The target was the ribosomal protein eL8/eL30/eS12/Gadd45 domain-containing protein from Halolactibacillus alkaliphilus, or possibly one domain of it.

Target sequence: MSNEQKILNLVGLATRARCAVFGEDQILKTIRNKEAKLVLLASDIGANTGKTLTDKSIYYGIPCRTFVEEAQLSQAVGKSRRVAVAITDAGFAKKMLSLLD

Starting binder sequence: SDVEAAIERLETFRDDIKDGEVLKRAIEALMERVEESGDEELAEEMERQFGGVDELDFDNPERLLEVLRYAIDDAIEALEELAQ

Modelled complex:
């Protein structure tokens, strides 16, 4: 199993475990209050949304990584049109970062 | 059925296991048992619900317990739909 697929499985599990937040406004909220432990961006995220999430993650010291395309992210969480996710649990975030880096 | 048996095992794990690492291993063992059973539909659903659980390495076992209990609740709902 590729690291890419392992991370997708973990995002799905984090979502079912109530450790994932979607939507630009909600993700920004978790960044500002430091609930976000990792922000994952789809590689085909719109430039404005991607820049906003990246810049805010840097400002608040939250790891931010670009990953798979929107379609793969959406499928992993059983939803549609998901271009970004904030992981709000340190245990999930630590494992995902080790597979990304 | 195999699905109903899996639901009962997950309910027992959620209710009785008080340690997150023990709960994680119990889920892994159940997934392995389902794979060995030859019930491909159930095995696919279990992988959809718990794929990646073996990668979890939490420093805080109480947090792991809480996380897995949430995941079990969602899995039970999905399995109940499969049993219909």
């Amino acid at each position: 199993m590729s690291n890419e697929q392992k991370i997708l499985n973990l995002v799905g599990l984090a979502t079912r475990a109530r450790c994932a937040v979607f939507g630009e406004d909600q993700i920004l909220k978790t960044i500002r209050n430091k609930e976000a432990k990792l922000v994952l961006l789809a590689s085909d995220i719109g430039a404005n949304t991607g820049k906003t999430l990246t810049d805010k993650s840097i400002y608040y010291g939250i790891p931010c990584r670009t990953f798979v395309e929107e379609a793969q992210l959406s499928q992993a969480v059983g939803k549609s049109r998901r271009v970004a996710v904030a992981i709000t649990d340190a245990g999930f975030a630590k494992k995902m970062l080790s597979l990304l880096d | 059925s195999d699905v109903e048996a899996a639901i009962e095992r997950l309910e027992t794990f959620r209710d009785d296991i008080k340690d997150g690492e023990v709960l994680k291993r119990a889920i892994e063992a159940l997934m392995e048992r389902v794979e060995e059973s030859g019930d491909e539909e159930l095995a696919e659903e279990m992988e959809r619900q718990f794929g990646g659980v073996d990668e979890l390495d939490f420093d805080n076992p109480e947090r792991l317990l809480e996380v897995l209990r949430y995941a079990i609740d969602d899995a039970i709902e999905a399995l109940e739909e499969l049993a219909q």

All structures, and all verdicts on whether a mutation strengthened, weakened or preserved binding, were computed rather than measured.

## Variant 1: R48W, E55R, L56M, V67I

One would expect the R48W, E55R, L56M, V67I variant to bind far more weakly than the starting design. It could not be placed reliably on the target. In the starting binder, R48 had made a backbone hydrogen bond to target R16, E55 had formed salt bridges with target K6 and K95, L56 had rested on target L13 and F92, and V67 on target A17 and F92. An arginine facing lysines may have been repelled, but no single mutation could be blamed. None was kept.

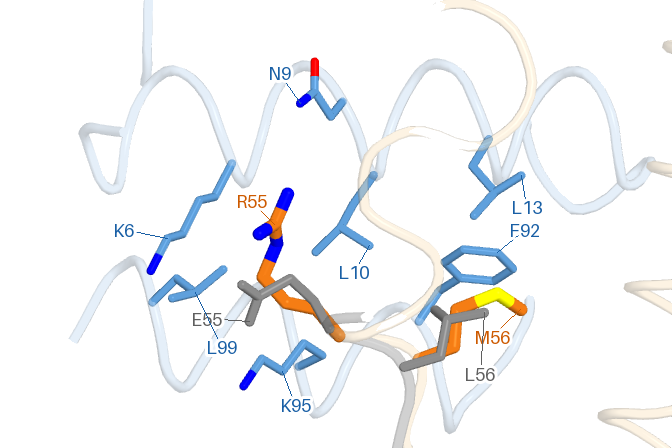
E55R and L56M laid onto the earlier pose near target K6, L13, F92 and K95, with old side chains gray, new ones orange and target residues blue. Throughout, dashed lines are the polar contacts of just the one model drawn; only those that persist from model to model count as bonds in the text.

## Variant 2: V67I

The starting binder was changed by V67I alone, and the predicted result was a severe impairment of binding. The valine, in helix 4, had touched target A17 and F92, whereas the isoleucine variant found no dependable pose. The contacts did not explain so large an effect from one extra carbon. Valine was retained.

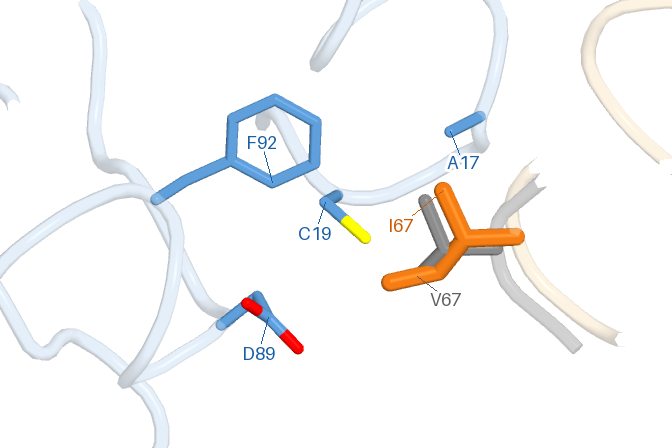
V67I beside target A17, C19, D89 and F92.

## Variant 3: E55L

The E55L mutation was classed as strongly enhancing predicted affinity. In the binder loop between helices 3 and 4, E55 had lain against target K6, L10 and K95 and paired with both lysines. Leucine gave up those salt bridges but stayed against K6 and L10, and binder A71 gained a contact with target A17.

A nonpolar side chain probably suited L10 and the hydrocarbon stem of K6 better than a carboxylate did. Exposed salt bridges often contribute little, because water solvates the separate charges well. This variant became the best design so far.

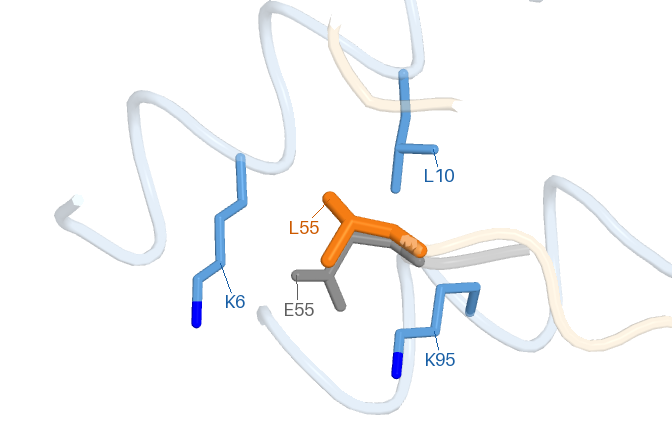
E55L with target K6, L10 and K95.

## Variant 4: V53H, L55F, L56Q, A71L

Binding was examined for the V53H, L55F, L56Q, A71L variant, and the prediction was a large loss relative to the best design so far. No credible complex emerged. The original binder residues had covered a largely nonpolar stretch of the target: V53 on L13, L55 on K6 and L10, L56 on L13 and F92, and A71 on A17. Polar groups at 53 and 56, or extra bulk at 55 and 71, could have spoiled that fit. All were discarded.

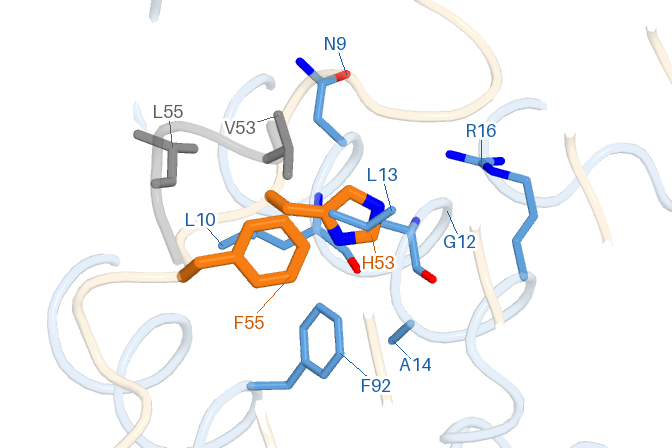
V53H and L55F laid onto the earlier pose near target N9, L10, L13 and F92.

## Variant 5: V67L

Predicted binding by the V67L variant trailed far behind that of the best design so far. In that design, binder V67 had touched only target F92, and leucine reached A17 and C19 as well. However, binder D59 lost its salt bridge with target K94, and binder A71 left target A17. Broader contact at one position thus came with losses elsewhere, though it was unclear whether these caused the drop. The mutation was not adopted here.

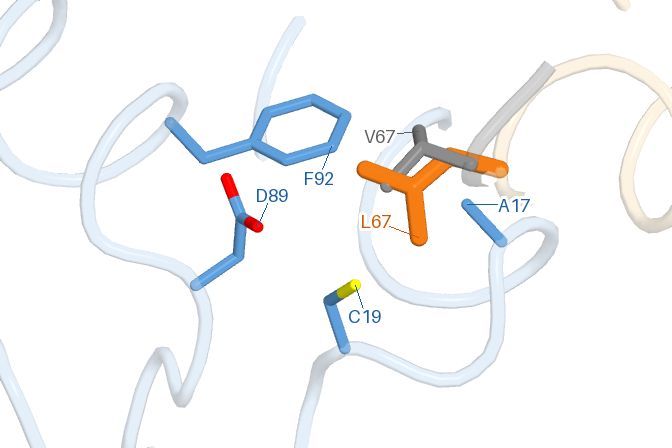
V67L beside target A17, C19, D89 and F92.

## Variant 6: Q49W

One would expect the Q49W variant to bind much more weakly than the best design so far. Binder Q49, in helix 3, had made a backbone hydrogen bond to target R16. Tryptophan preserved it and also leaned against R16. Meanwhile, binder V53 lost target L13, binder A71 lost target A17, and binder D74 lost target R16. The large ring may have nudged the surrounding interface apart, so glutamine stayed.

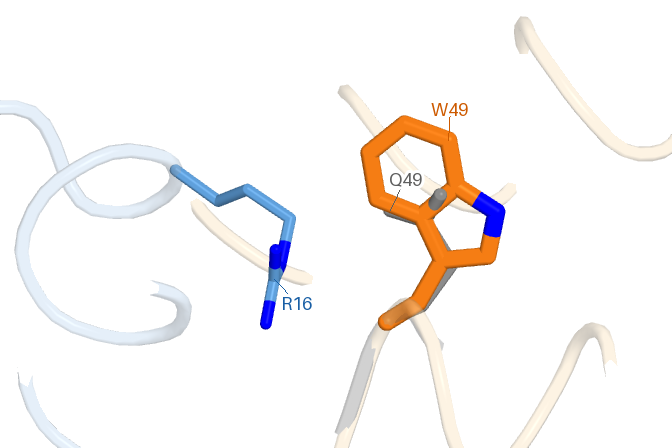
Q49W next to target R16.

## Variant 7: F58Y

The binder was changed by F58Y, with essentially no net effect on predicted binding. The loop phenylalanine had sat against target D89, G91 and F92. Tyrosine remained on D89 and G91 and hydrogen-bonded to D89, but no longer packed against F92. Binder L55 also picked up target K95. The new polar bond may simply have offset the lost aromatic contact. The best design so far was unchanged.

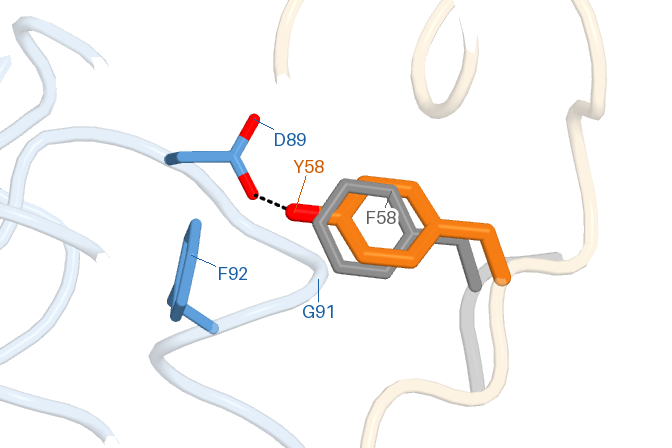
F58Y with target D89, G91 and F92.

## Variant 8: F50L

The F50L mutation was classed as sharply reducing predicted affinity. Both side chains at this helix 3 position only grazed target L13 and R16, and the one contact lost was between binder A71 and target A17. Direct contacts explained little. The phenylalanine may have supported the binder's own core and so held the neighboring loop in place. It was retained.

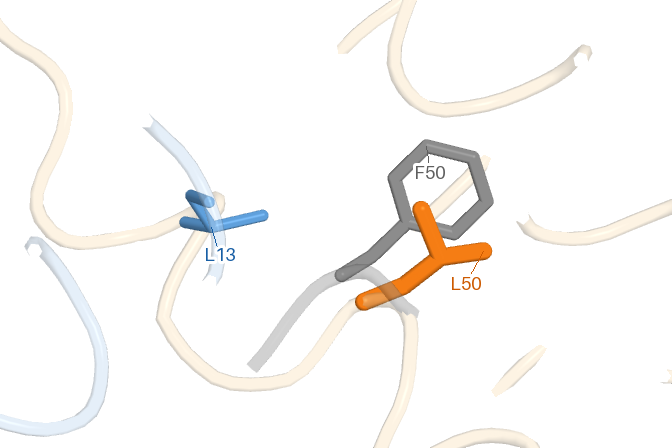
F50L near target L13.

## Variant 9: R63M

Binding was examined for the R63M variant, and the computed result fell far short of the best design so far. Binder R63, in helix 4, had lain against target D89 and formed a salt bridge with it. Methionine is long but uncharged, and it scarcely reached D89. Binder A71 also lost target A17. The charge pair probably helped anchor this side of the interface, and arginine was kept.

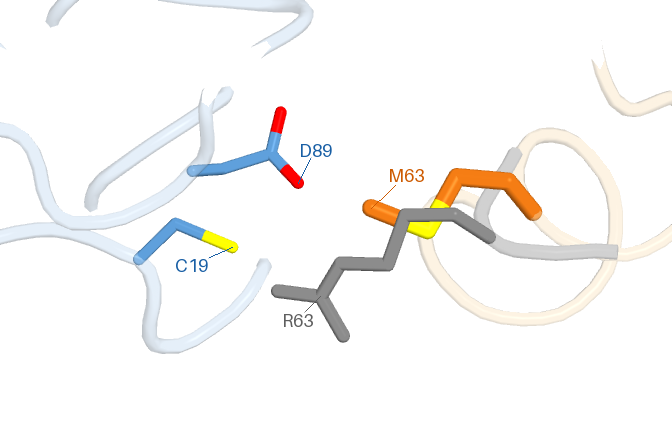
R63M near target C19 and D89.

## Variant 10: R63K

Predicted binding by the R63K variant was far weaker than that of the best design so far. Lysine preserved both the packing and the salt bridge with target D89, yet binder V53 and L56 came away from target L13, and binder A71 from target A17. Positive charge alone was apparently insufficient. Arginine's longer reach and flat, hydrogen-bonding tip may have engaged D89 while letting the loop stay seated. R63 remained.

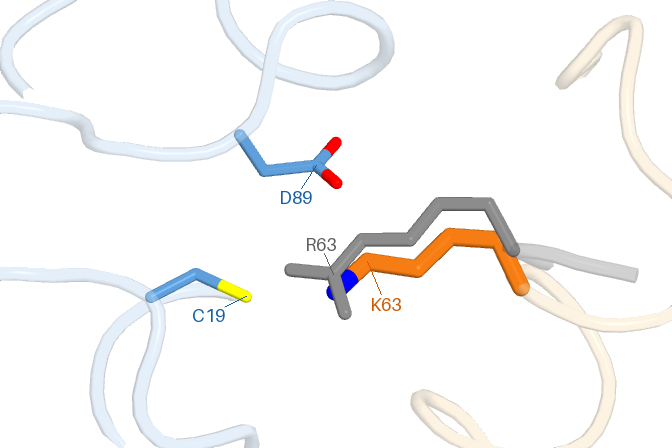
R63K near target C19 and D89.

## Variant 11: E28M, F58Y, V67L, D74A

One would expect the E28M, F58Y, V67L, D74A variant to bind more tightly than the best design so far. Binder Y58 lay against target D89 and G91 and hydrogen-bonded to D89 and to the backbone of F92, in place of phenylalanine's packing against F92. Binder L67 extended valine's contact with target F92 to A17 and C19. Binder A74 still touched target R16 but lacked the salt bridge that D74 had made with target R18. Binder position 28, in helix 2, had no lasting target contact before or after. The contacts of binder D59 with target K94 and binder A71 with target A17 were lost.

Separately, F58Y had been neutral and V67L strongly unfavorable in the predictions, and V67L had lost those same contacts. The gain therefore seemed to come from the combination, or from E28M or D74A, neither of which was tested alone. All four mutations were carried forward as the best design so far.

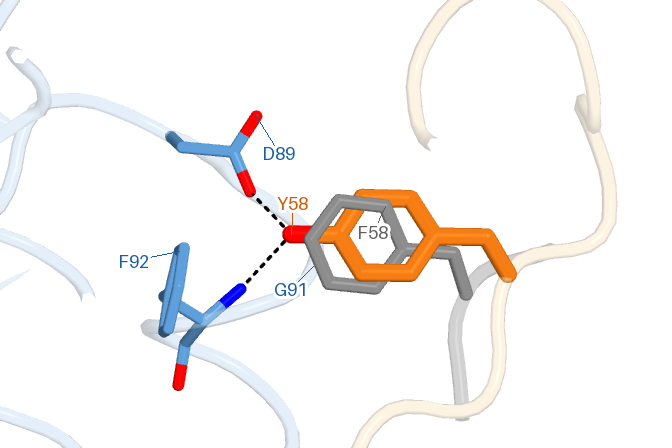
F58Y with target D89, G91 and F92.

## Variant 12: R48E

The binder was changed by R48E, and predicted binding stayed about the same. Both residues, in helix 3, made the backbone hydrogen bond to target R16. Tolerance of a charge reversal suggested that the main chain mattered more here than the side chain. The mutation was not taken up.

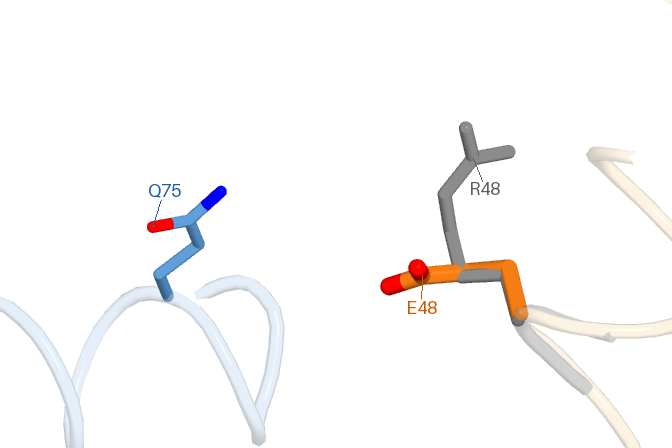
R48E near target Q75.

## Variant 13: L67V

The reversion L67V was classed as roughly neutral for predicted affinity. Valine kept the contact with target F92 but gave up A17 and C19, and binder Y58 lost its hydrogen bond to the backbone of target F92. These extra contacts thus appeared dispensable, and leucine was unlikely to have driven the gain in variant 11. With no benefit from reverting, L67 stayed.

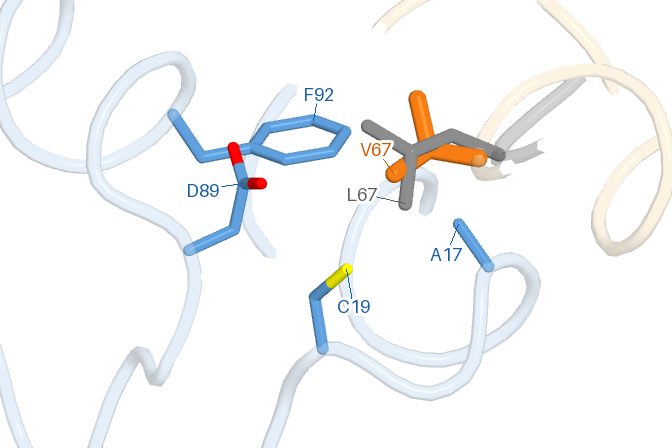
L67V beside target A17, C19, D89 and F92.

## Variant 14: R63M

Binding was examined for R63M in the updated design, and the prediction was a loss relative to the best design so far. The salt bridge with target D89 gave way to a marginal contact, and binder L67 lost target C19. The penalty was smaller than in variant 9, perhaps because binder Y58 now also engaged D89. Arginine was again retained.

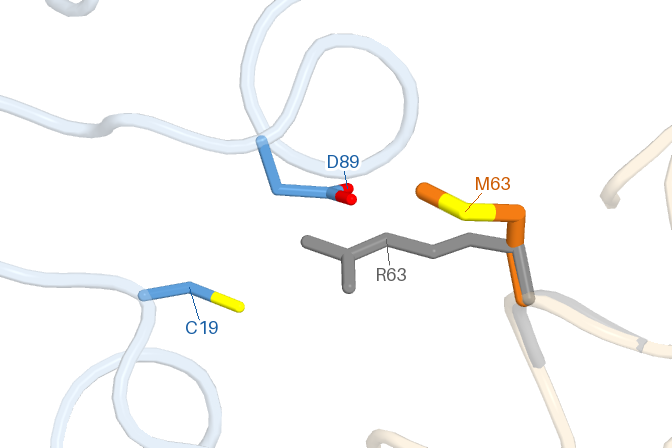
R63M near target C19 and D89.

## Variant 15: E47D, R48F, L67I, A71S

Predicted binding by the E47D, R48F, L67I, A71S variant trailed that of the best design so far. Shortening binder E47 removed a faint contact with target N9, while binder F48 kept the backbone hydrogen bond to target R16. Binder I67 held target A17 and F92 but lost C19. Binder S71, like alanine, only brushed target L13, R16 and A17. A hydroxyl near that mostly nonpolar surface may have been costly, but the small contact changes singled out no cause. The set was dropped.

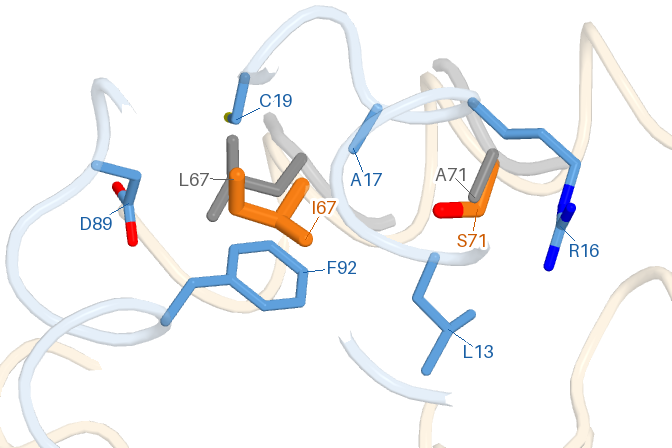
L67I and A71S near target L13, R16, A17, C19 and F92.

## Variant 16: E47D, Q49Y, L56E, Y70E

One would expect the E47D, Q49Y, L56E, Y70E variant to bind far more weakly than the best design so far. Its position on the target could not be settled. Binder E47 had skimmed target N9, and Q49 had made a backbone hydrogen bond to target R16. Binder L56 had covered target L13 and F92, and Y70 had lain along target A17 and R18. Putting a charge on the nonpolar L13 and F92 surface was one plausible cause, though it was not isolated. None of the mutations was kept.

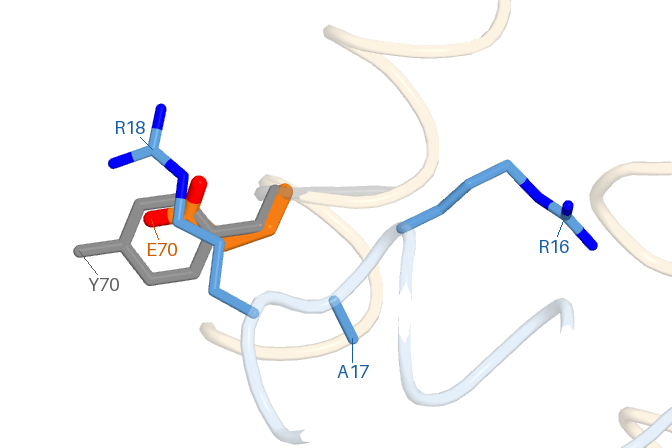
Y70E laid onto the earlier pose near target R16, A17 and R18.

## Variant 17: Q49N, F50N, G51D, G52A

The binder was changed by Q49N, F50N, G51D and G52A, which was predicted to impair binding severely. No trustworthy pose resulted. Beyond the backbone hydrogen bond from binder Q49 to target R16, this segment had made only light contacts: F50 with target L13 and R16, G51 with target N9 and L13, and G52 with target N9, L10 and L13. Glycines allow tight turns and close approach, so replacing them along with F50 may have distorted the entry into the binding loop. The original segment stayed.

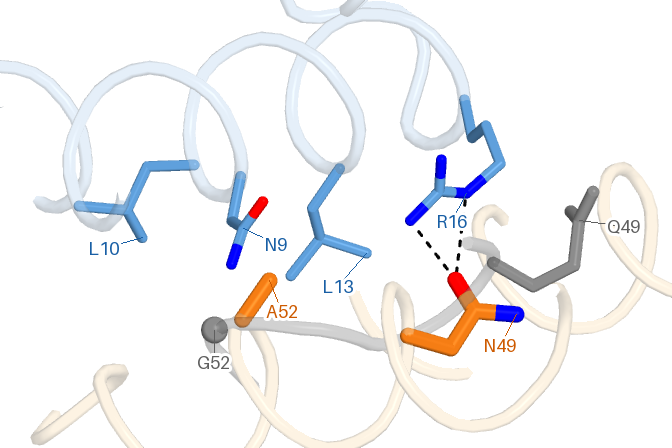
G52A and Q49N near target N9, L10, L13 and R16.

## Variant 18: L67I

The L67I mutation was classed as leaving predicted affinity about unchanged. Isoleucine touched target A17, C19 and F92, just as leucine had. This suggested that L67I alone did not account for the loss in variant 15. It also contrasted with variant 2, so the effect of isoleucine here appeared to depend on the rest of the binder. Leucine was retained.

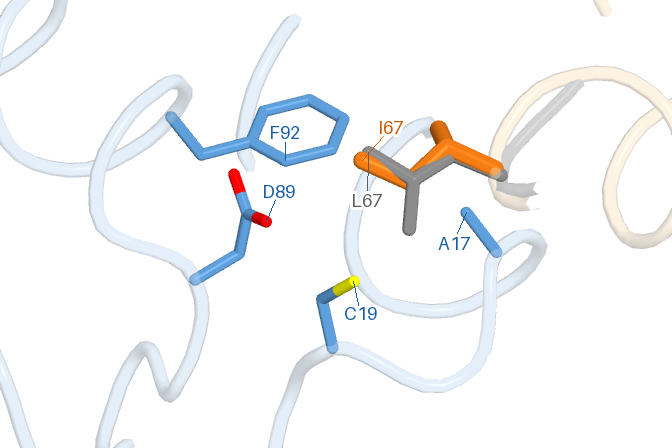
L67I beside target A17, C19, D89 and F92.

## The final design

The best design overall was variant 11, which carried E28M, E55L, F58Y, V67L and D74A. It had a confidently modelled interface and was predicted to bind far better than the starting design.

Final binder sequence: SDVEAAIERLETFRDDIKDGEVLKRAIMALMERVEESGDEELAEEMERQFGGVDLLDYDNPERLLELLRYAIDAAIEALEELAQ

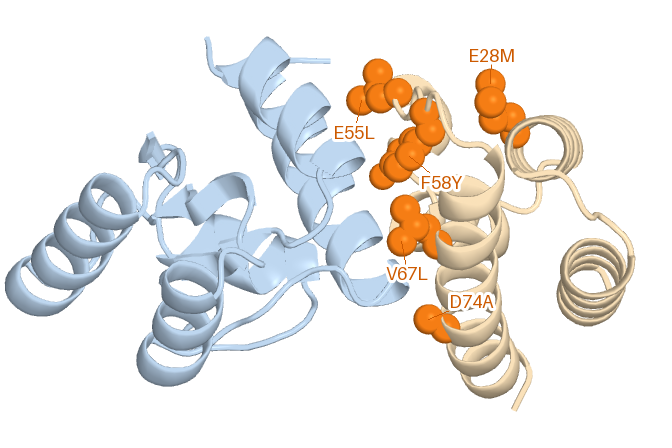
The whole final complex, with the target pale blue, the binder pale orange and the side chains that differ from the start as orange spheres.

## What the predictions favored

The predictions favored nonpolar cover for target L10, L13, A17 and F92, supplied by binder V53, L55, L56 and L67. Leucine at 55 was the clearest single gain, even at the cost of salt bridges to target lysines. Valine, leucine and isoleucine were comparable at 67 in the final design, although only valine had fared well in earlier backgrounds.

At target D89, the predictions favored arginine at binder 63 over lysine or methionine, and accepted phenylalanine or tyrosine at 58. Around target R16, A17 and R18, the interface rested on backbone hydrogen bonds from binder 48 and 49, the ring of Y70 and a contact from A74. Position 48 tolerated either charge.

The changes to avoid were tryptophan at binder 49 and leucine in place of F50, despite that residue's slight contact with the target. Polar residues at 53 and 56, glutamate at 70 and replacements for G51 and G52 also looked risky, although they were seen only in combination with other mutations.